# Nanobody replacements against ribosomal silencing factor RsfS

The target was ribosomal silencing factor RsfS from an Oscillospiraceae bacterium.

Target sequence: MEDITFENWEQLPSLADADAAELAEAIRYVLDAKRGKDIAVIPVEGRSDITDCFVLSSANSGTHVRALADEVEFRMGQRGVQPLHTDGGDQRDWMVVDFGTVIVHVFNREAREFYHLDKLYAEPKTSAEED

Starting nanobody, numbered sequentially: QVKLQESGGGLVQPGGSLRLSCASSVPTSDFIEMGWYRQAPGKQRELVAGINDEERTKYADSVKGRFTISRDDAKNTVFLQMNSLTTEDTAVYYCNALRFYYLRLINYWGQGTQVTVSS

Predicted structure:
Amino acid sequence: MEDITFENWEQLPSLADADAAELAEAIRYVLDAKRGKDIAVIPVEGRSDITDCFVLSSANSGTHVRALADEVEFRMGQRGVQPLHTDGGDQRDWMVVDFGTVIVHVFNREAREFYHLDKLYAEPKTSAEED
Amino acid sequence: QVKLQESGGGLVQPGGSLRLSCASSVPTSDFIEMGWYRQAPGKQRELVAGINDEERTKYADSVKGRFTISRDDAKNTVFLQMNSLTTEDTAVYYCNALRFYYLRLINYWGQGTQVTVSS
């Protein structure tokens, strides 16, 4: 049995045709390996028209937010997956990496509270009537 | 298409005041944050002040107590009142707006307005 490590990362199967669960697990691994904290994988298939899964990670600084987002993009690119969009940047402690079926959010506590991020991800809506 | 237009920059003596305005071509209530950044020659752009959609504010340490950000959604405008200016405040000031829409973070930037504090 081969363990997944960055030493063998490029030899692992391509993720170009992976489903949301496979993508999310690979992303979770990258975030964990780069010391992302409070990593959550939140499946939303059937509850959202926009994506199938969120992957959330906390970071300890604005520099760490950028490092996590950059590492995810780099490592997923090595496995054949490019983001559709990357949003955020150096002016914010919050970045979004959109892979289509999986959307990754990286932020620190100040951004999480200033931008009301807990409302967005705490419980995915199961009913449109609440609006 | 979103456009931000800054105004109110200019030349002012140390100790003086200026008020910057940033008008938006779309409702400012659509943004989760509006704010001001500045960039002095040879330096990186830095946050000056931000205001969220509930009027909670944040400030760079260097401007706290001297600068005040406010918003007027009826006029689709954000303001920066700058008091007790020093030569270290000389920079191009950029209006910024952040929209969270359809799981995207979208930044909008104005073209900038020059503020020069000089004797």

All structures and binding effects described here came from computation rather than measurement.

## Leucine 103 to glycine

Leu103, in the binder's CDR3 loop, rested against target Ile50, Phe54 and Ile103. Its replacement was predicted to strengthen binding greatly, and this mutant became the parent for further changes. Gly103 only grazed the target, and binder Phe100 lost contact with target Leu120. A gain despite less packing suggested that leucine had crowded the site or constrained the loop.

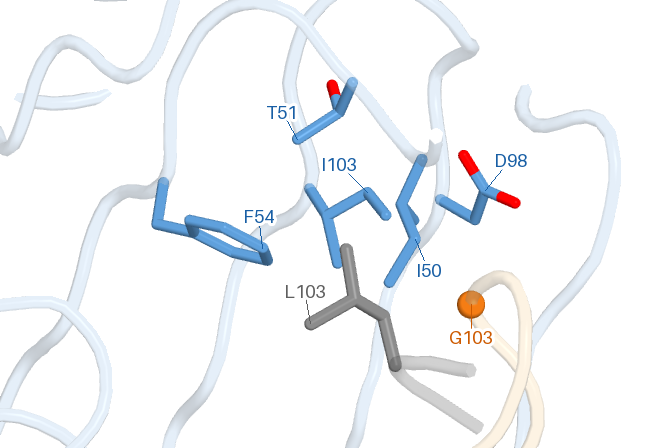
Leucine 103 to glycine, with the old side chain gray, the new residue orange, and target residues including Ile50, Phe54 and Ile103 blue. In every panel, a dashed line is a polar contact in that particular model; a bond that most other predictions lack is treated as absent in the text.

## Phenylalanine 100 to leucine and tyrosine 102 to leucine

In CDR3, Phe100 lay against target His105 and Tyr121, while Tyr102 brushed target Asp49 and Ile50. The replacements rendered the modelled binder stickier toward the target, and both were kept. Leu100 met target Trp94 and Leu117, and Leu102 skimmed target Ile50. Leu100 may have suited that hydrophobic surface, although neither change was tested alone.

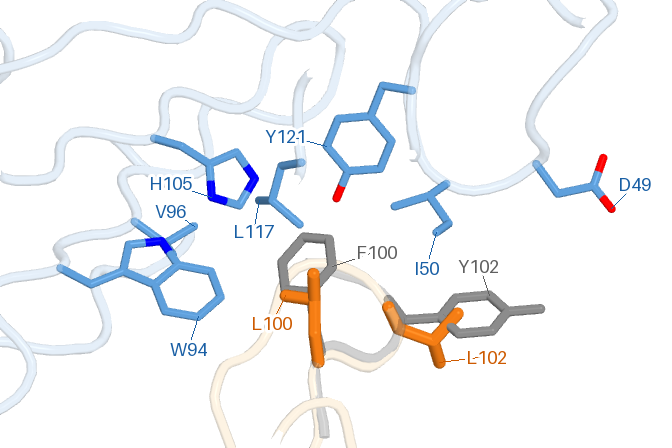
Phenylalanine 100 and tyrosine 102 to leucine, with target Ile50, Trp94 and Leu117.

## Asparagine 52 to phenylalanine, arginine 104 to asparagine and asparagine 107 to histidine

Asn52 in CDR2 hydrogen-bonded to the backbone of target Phe114. In CDR3, Arg104 engaged target His85 and Asp87, and Asn107 hydrogen-bonded to target Arg92. Introducing the replacements gave much looser predicted binding, and the parent was retained. No reliable pose emerged, so disruption of those polar contacts was only a possible cause.

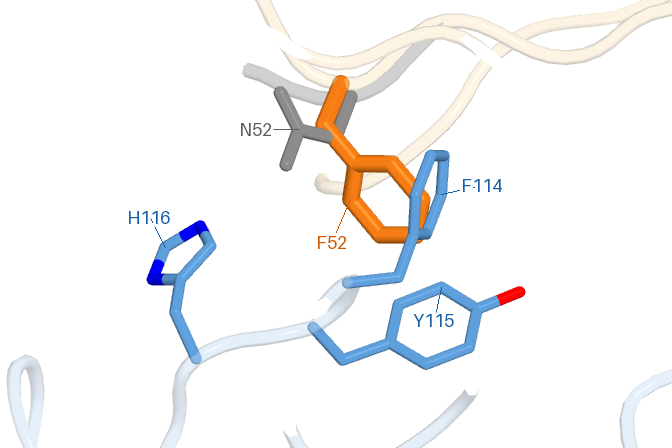
Asparagine 52 to phenylalanine, laid onto the parent's pose, with target Phe114, Tyr115 and His116.

## Asparagine 52 to threonine, leucine 102 to valine and glycine 103 to leucine

Binder Asn52 bonded to the target Phe114 backbone, while binder Leu102 and Gly103 made only glancing contacts. This mutant fell far short of the parent in computed binding. Thr52 stayed against target Phe114 without the hydrogen bond, Val102 met target Ile50, and Leu103 reached target Phe54. The missing bond and the restored bulk at position 103 were both plausible causes.

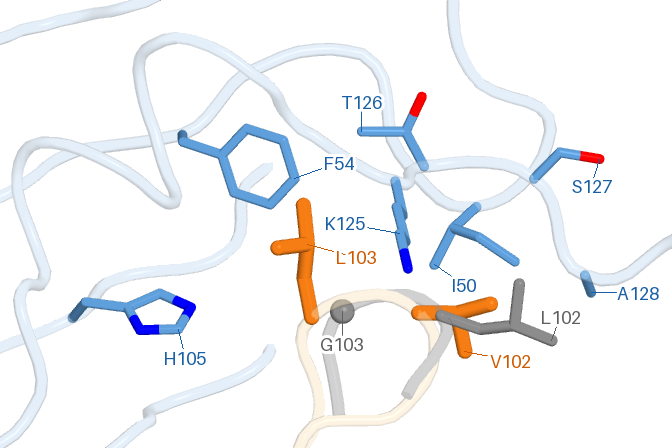
Glycine 103 to leucine and leucine 102 to valine, with the parent laid onto the new pose beside target Ile50 and Phe54.

## Arginine 56 to histidine, leucine 102 to arginine and glycine 103 to alanine

Arg56 in CDR2 formed a salt bridge with target Glu113, and binder Leu102 and Gly103 lightly touched target Ile50. Relative to the parent, predicted binding improved, and all three replacements were carried forward. His56 gave up the salt bridge, but Arg102 lay along target Ile50 and hydrogen-bonded to the target Asp49 backbone. Ala103 fitted against target Asp98 and Ile103, perhaps filling space without crowding. Together, these gains apparently outweighed the loss.

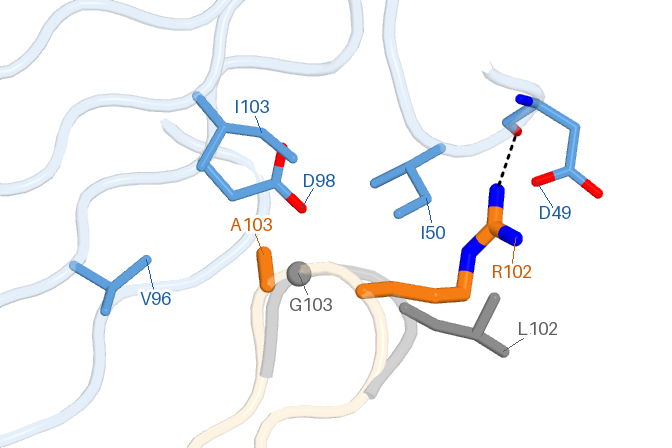
Glycine 103 to alanine and leucine 102 to arginine, with target Asp49, Ile50, Asp98 and Ile103.

## Glutamate 54 to tryptophan and leucine 105 to isoleucine

Glu54 in CDR2 touched target His116 and formed a salt bridge with target Lys119. Leu105 in CDR3 covered target Asp87, Trp94 and Val96. The replacements were expected to weaken binding and were not kept. Trp54 touched both partners without the salt bridge, Ile105 preserved leucine's contacts, and binder Lys58 lost its hydrogen bond to target Tyr115. Either tryptophan's bulk or isoleucine's branching near the backbone may have disturbed the fit.

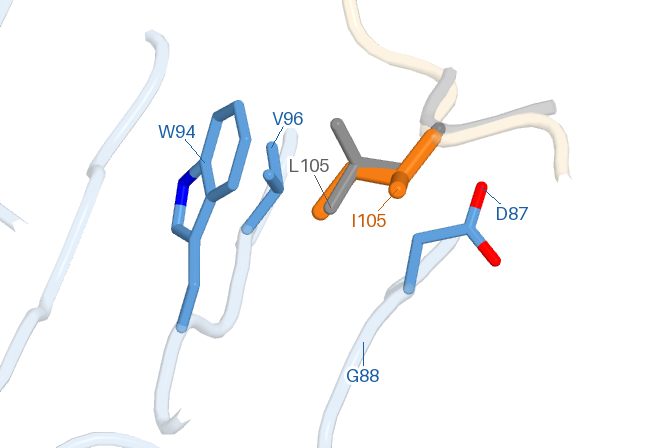
Leucine 105 to isoleucine, with target Asp87, Trp94 and Val96.

## Glutamate 33 to leucine

Glu33 in CDR1 formed a salt bridge with target Arg92 and a hydrogen bond with target Tyr115. The prediction was that leucine weakened binding greatly. Leu33 retained packing against target Phe114 and Tyr115 but could make neither polar interaction, suggesting that the carboxylate mattered beyond simply filling space.

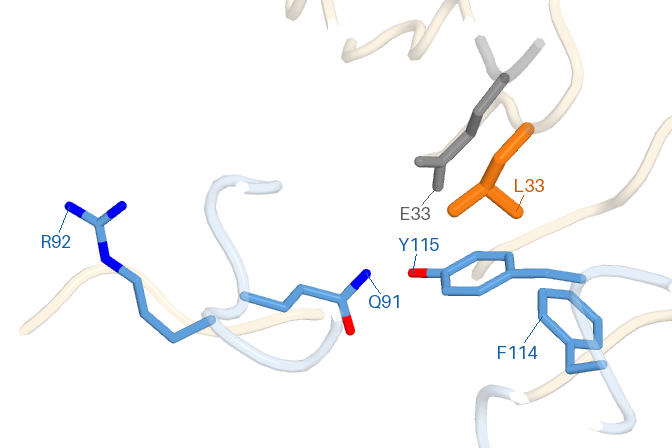
Glutamate 33 to leucine, with target Arg92, Phe114 and Tyr115.

## Glutamate 33 to asparagine and arginine 102 to leucine

Binder Glu33 linked target Arg92 and Tyr115, and binder Arg102 bonded to the target Asp49 backbone. The replacements left the modelled binder far less sticky, with no dependable pose. Asparagine, shorter and neutral, probably could not stand in for glutamate, though losing Arg102 may have contributed.

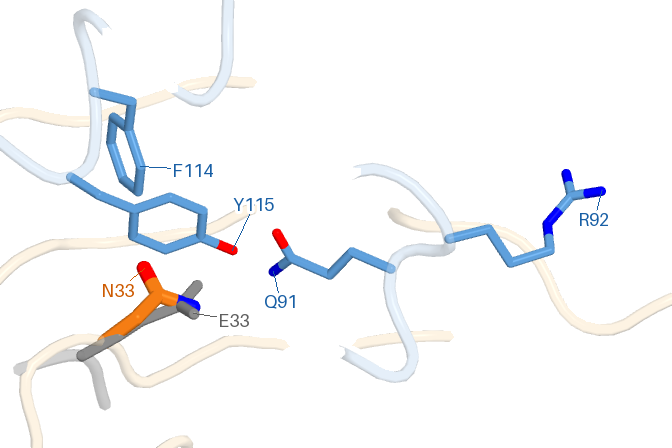
Glutamate 33 to asparagine, with target Arg92, Phe114 and Tyr115.

## Glycine 50 to leucine, arginine 104 to tyrosine and leucine 105 to threonine

Gly50 in CDR2 grazed target Phe114, binder Arg104 leaned on target His85, and binder Leu105 covered target Trp94 and Val96. With these replacements, predicted binding was looser. Leu50 pressed on target Phe114, and Tyr104 stayed on target His85. Thr105 added a hydrogen bond to target Asp87 but lost target Val96. The backbone bonds from framework Arg45 and Leu47 to target Gln91 also disappeared. Crowding at position 50 or reduced hydrophobic contact at 105 could have been responsible.

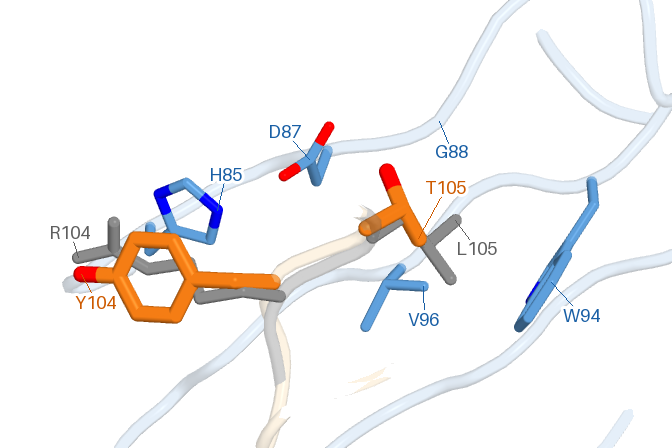
Leucine 105 to threonine and arginine 104 to tyrosine, with target His85, Asp87, Trp94 and Val96.

## Glutamate 33 to glycine

Binder Glu33 paired with target Arg92 and lay against target Phe114 and Tyr115. The glycine mutant underperformed the parent in computed binding. Gly33 scarcely reached target Tyr115, again pointing to a need for the carboxylate. The contacts did not explain why glycine cost less than leucine.

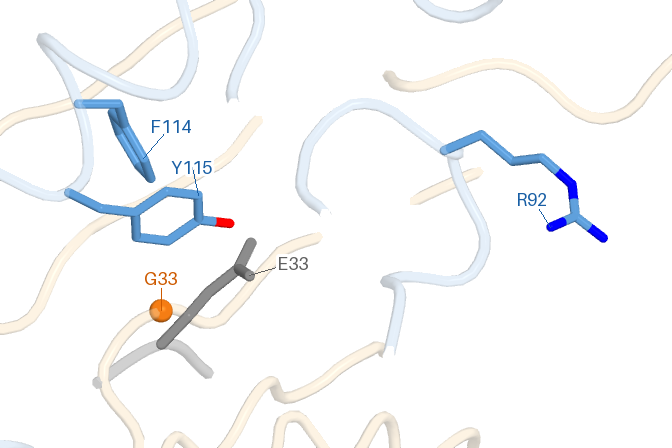
Glutamate 33 to glycine, with target Arg92, Phe114 and Tyr115.

## Glycine 50 to tyrosine, asparagine 52 to valine and aspartate 53 to tyrosine

In CDR2, Gly50 brushed target Phe114, Asn52 bonded to that residue's backbone, and Asp53 bonded to target His116. Against the parent, predicted binding deteriorated sharply. The new side chains lay across target Phe114, Tyr115 and His116 without either hydrogen bond. The pose shifted and binder Glu33 lost its packing on the aromatic rings, suggesting that added bulk had displaced the binder.

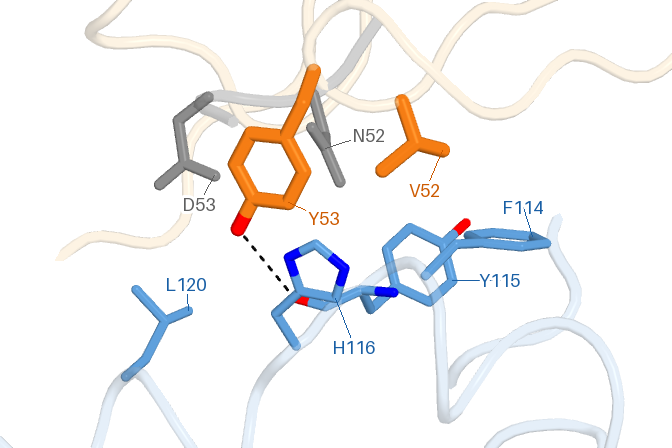
Asparagine 52 to valine and aspartate 53 to tyrosine, with target Phe114, Tyr115 and His116.

## Glutamate 54 to glycine

Binder Glu54 contacted target His116 and paired with target Lys119. Glycine was expected to make binding neither appreciably stronger nor weaker, and the parent was retained. Gly54 made no lasting contact, while binder His56 settled against target Glu113 and Phe114. The salt bridge thus appeared dispensable or readily offset.

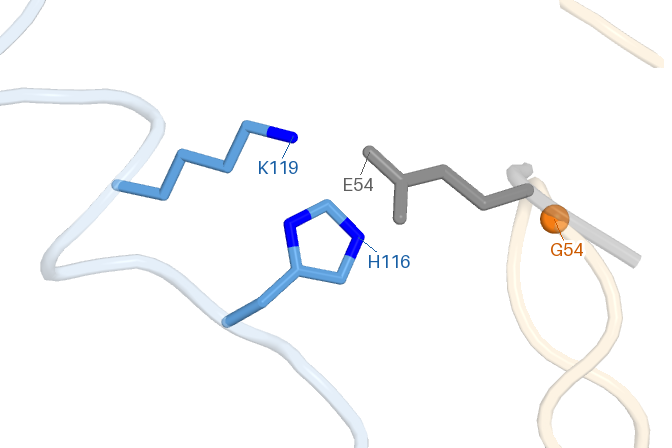
Glutamate 54 to glycine, with target His116 and Lys119.

## Lysine 58 to arginine

Lys58 in CDR2 touched target Phe114, hydrogen-bonded to target Tyr115 and sat near the like charge of target Arg92. The replacement was predicted to leave binding essentially unchanged and was not adopted. Arg58 reproduced all three relationships, which probably explained the tie.

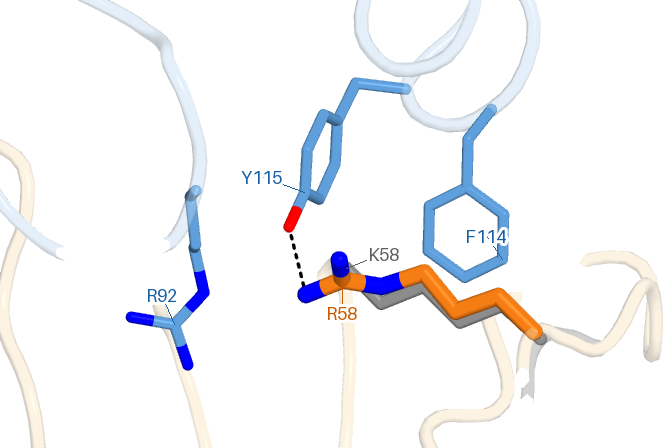
Lysine 58 to arginine, with target Arg92, Phe114 and Tyr115.

## Threonine 57 to histidine, alanine 103 to isoleucine and asparagine 107 to glutamine

Thr57 in CDR2 skimmed target Phe114, binder Ala103 met target Asp98 and Ile103, and binder Asn107 bonded to target Arg92. The replacements greatly reduced the binder's modelled affinity. Each new residue kept the same partners, but binder Leu100 lost its packing against target Trp94. Excess bulk at position 103 would have fitted the leucine results, although its effect was not isolated.

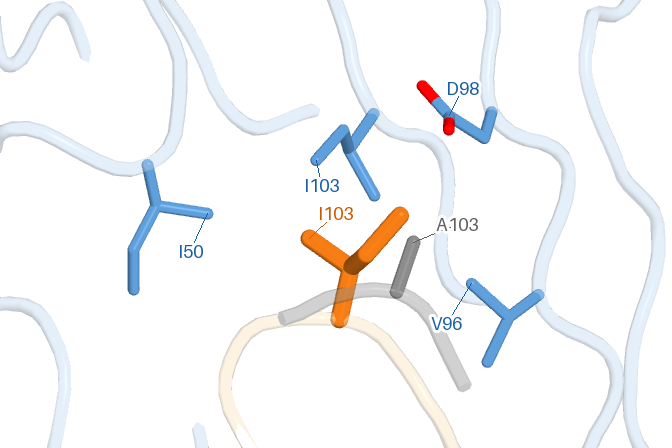
Alanine 103 to isoleucine, with target Ile50, Val96, Asp98 and Ile103.

## Glycine 50 to glutamine and leucine 105 to valine

Binder Gly50 just reached target Phe114, and binder Leu105 spanned target Asp87, Trp94 and Val96. Introducing the pair gave looser predicted binding. Gln50 pressed on target Phe114, while Val105 kept its backbone bond to target Asp87 but packed only against target Trp94. The framework bonds to target Gln91 were lost. Valine may have been too short, glutamine too large, or both.

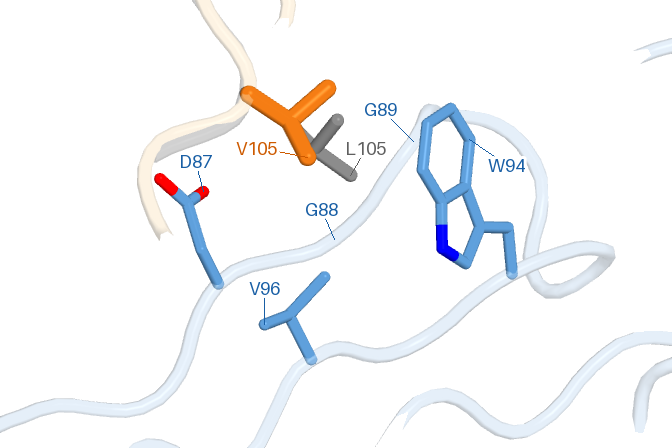
Leucine 105 to valine, with target Asp87, Trp94 and Val96.

## Glycine 50 to asparagine and leucine 98 to asparagine

Binder Gly50 bordered target Phe114, and Leu98 in CDR3 nestled among target Arg92, Trp94 and Tyr115. This mutant trailed the parent by a wide margin in computed binding. Asn50 met target Phe114, and Asn98 traded leucine's packing for a hydrogen bond to target Arg92. A polar amide probably suited this aromatic site poorly, though Asn50 may have shared the blame.

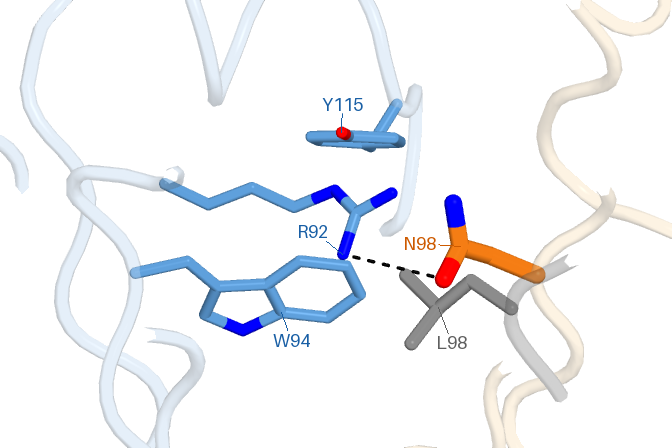
Leucine 98 to asparagine, with target Arg92, Trp94 and Tyr115.

## Glycine 50 to tyrosine and glutamate 54 to glutamine

Binder Gly50 lay at the edge of target Phe114, and binder Glu54 engaged target His116 and Lys119. Compared with the parent, predicted binding declined steeply. Gln54 lost the salt bridge, Tyr50 lay against target Phe114, and binder Lys58 lost its contacts with target Phe114 and Tyr115. Because removing the Glu54 side chain had been tolerated, crowding by Tyr50 was the likelier cause.

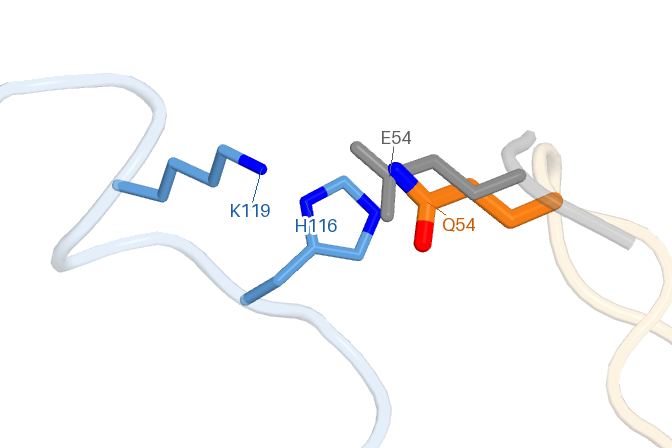
Glutamate 54 to glutamine, with target His116 and Lys119.

## Final design and target preferences

The best design was the fifth mutant, predicted to bind far better than the start, with a confidently modelled interface. Its net changes were arginine 56 to histidine, phenylalanine 100 to leucine, tyrosine 102 to arginine and leucine 103 to alanine.

Final sequence: QVKLQESGGGLVQPGGSLRLSCASSVPTSDFIEMGWYRQAPGKQRELVAGINDEEHTKYADSVKGRFTISRDDAKNTVFLQMNSLTTEDTAVYYCNALRLYRARLINYWGQGTQVTVSS

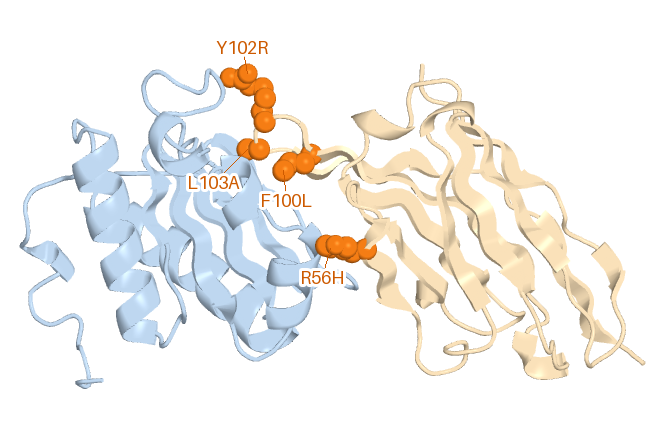
The final complex, with the target pale blue, the binder pale orange and side chains differing from the start as orange spheres.

The predictions favored a binder with glutamate at position 33 to engage target Arg92 and Tyr115, and leucines at 98, 100 and 105 around target Trp94. They also favored glycine or alanine at 103, glycine at 50, and side chains able to hydrogen-bond to the target backbone at 52 and 102 (asparagine and arginine). Of these preferences, only those at 33 and 103 had support from single replacements. Position 54 tolerated glycine, and 58 accepted either lysine or arginine.

The predictions disfavored removing the binder's carboxylate at 33, adding large side chains at 50 or 103, and exchanging the leucines at 98 or 105 for polar or β-branched residues.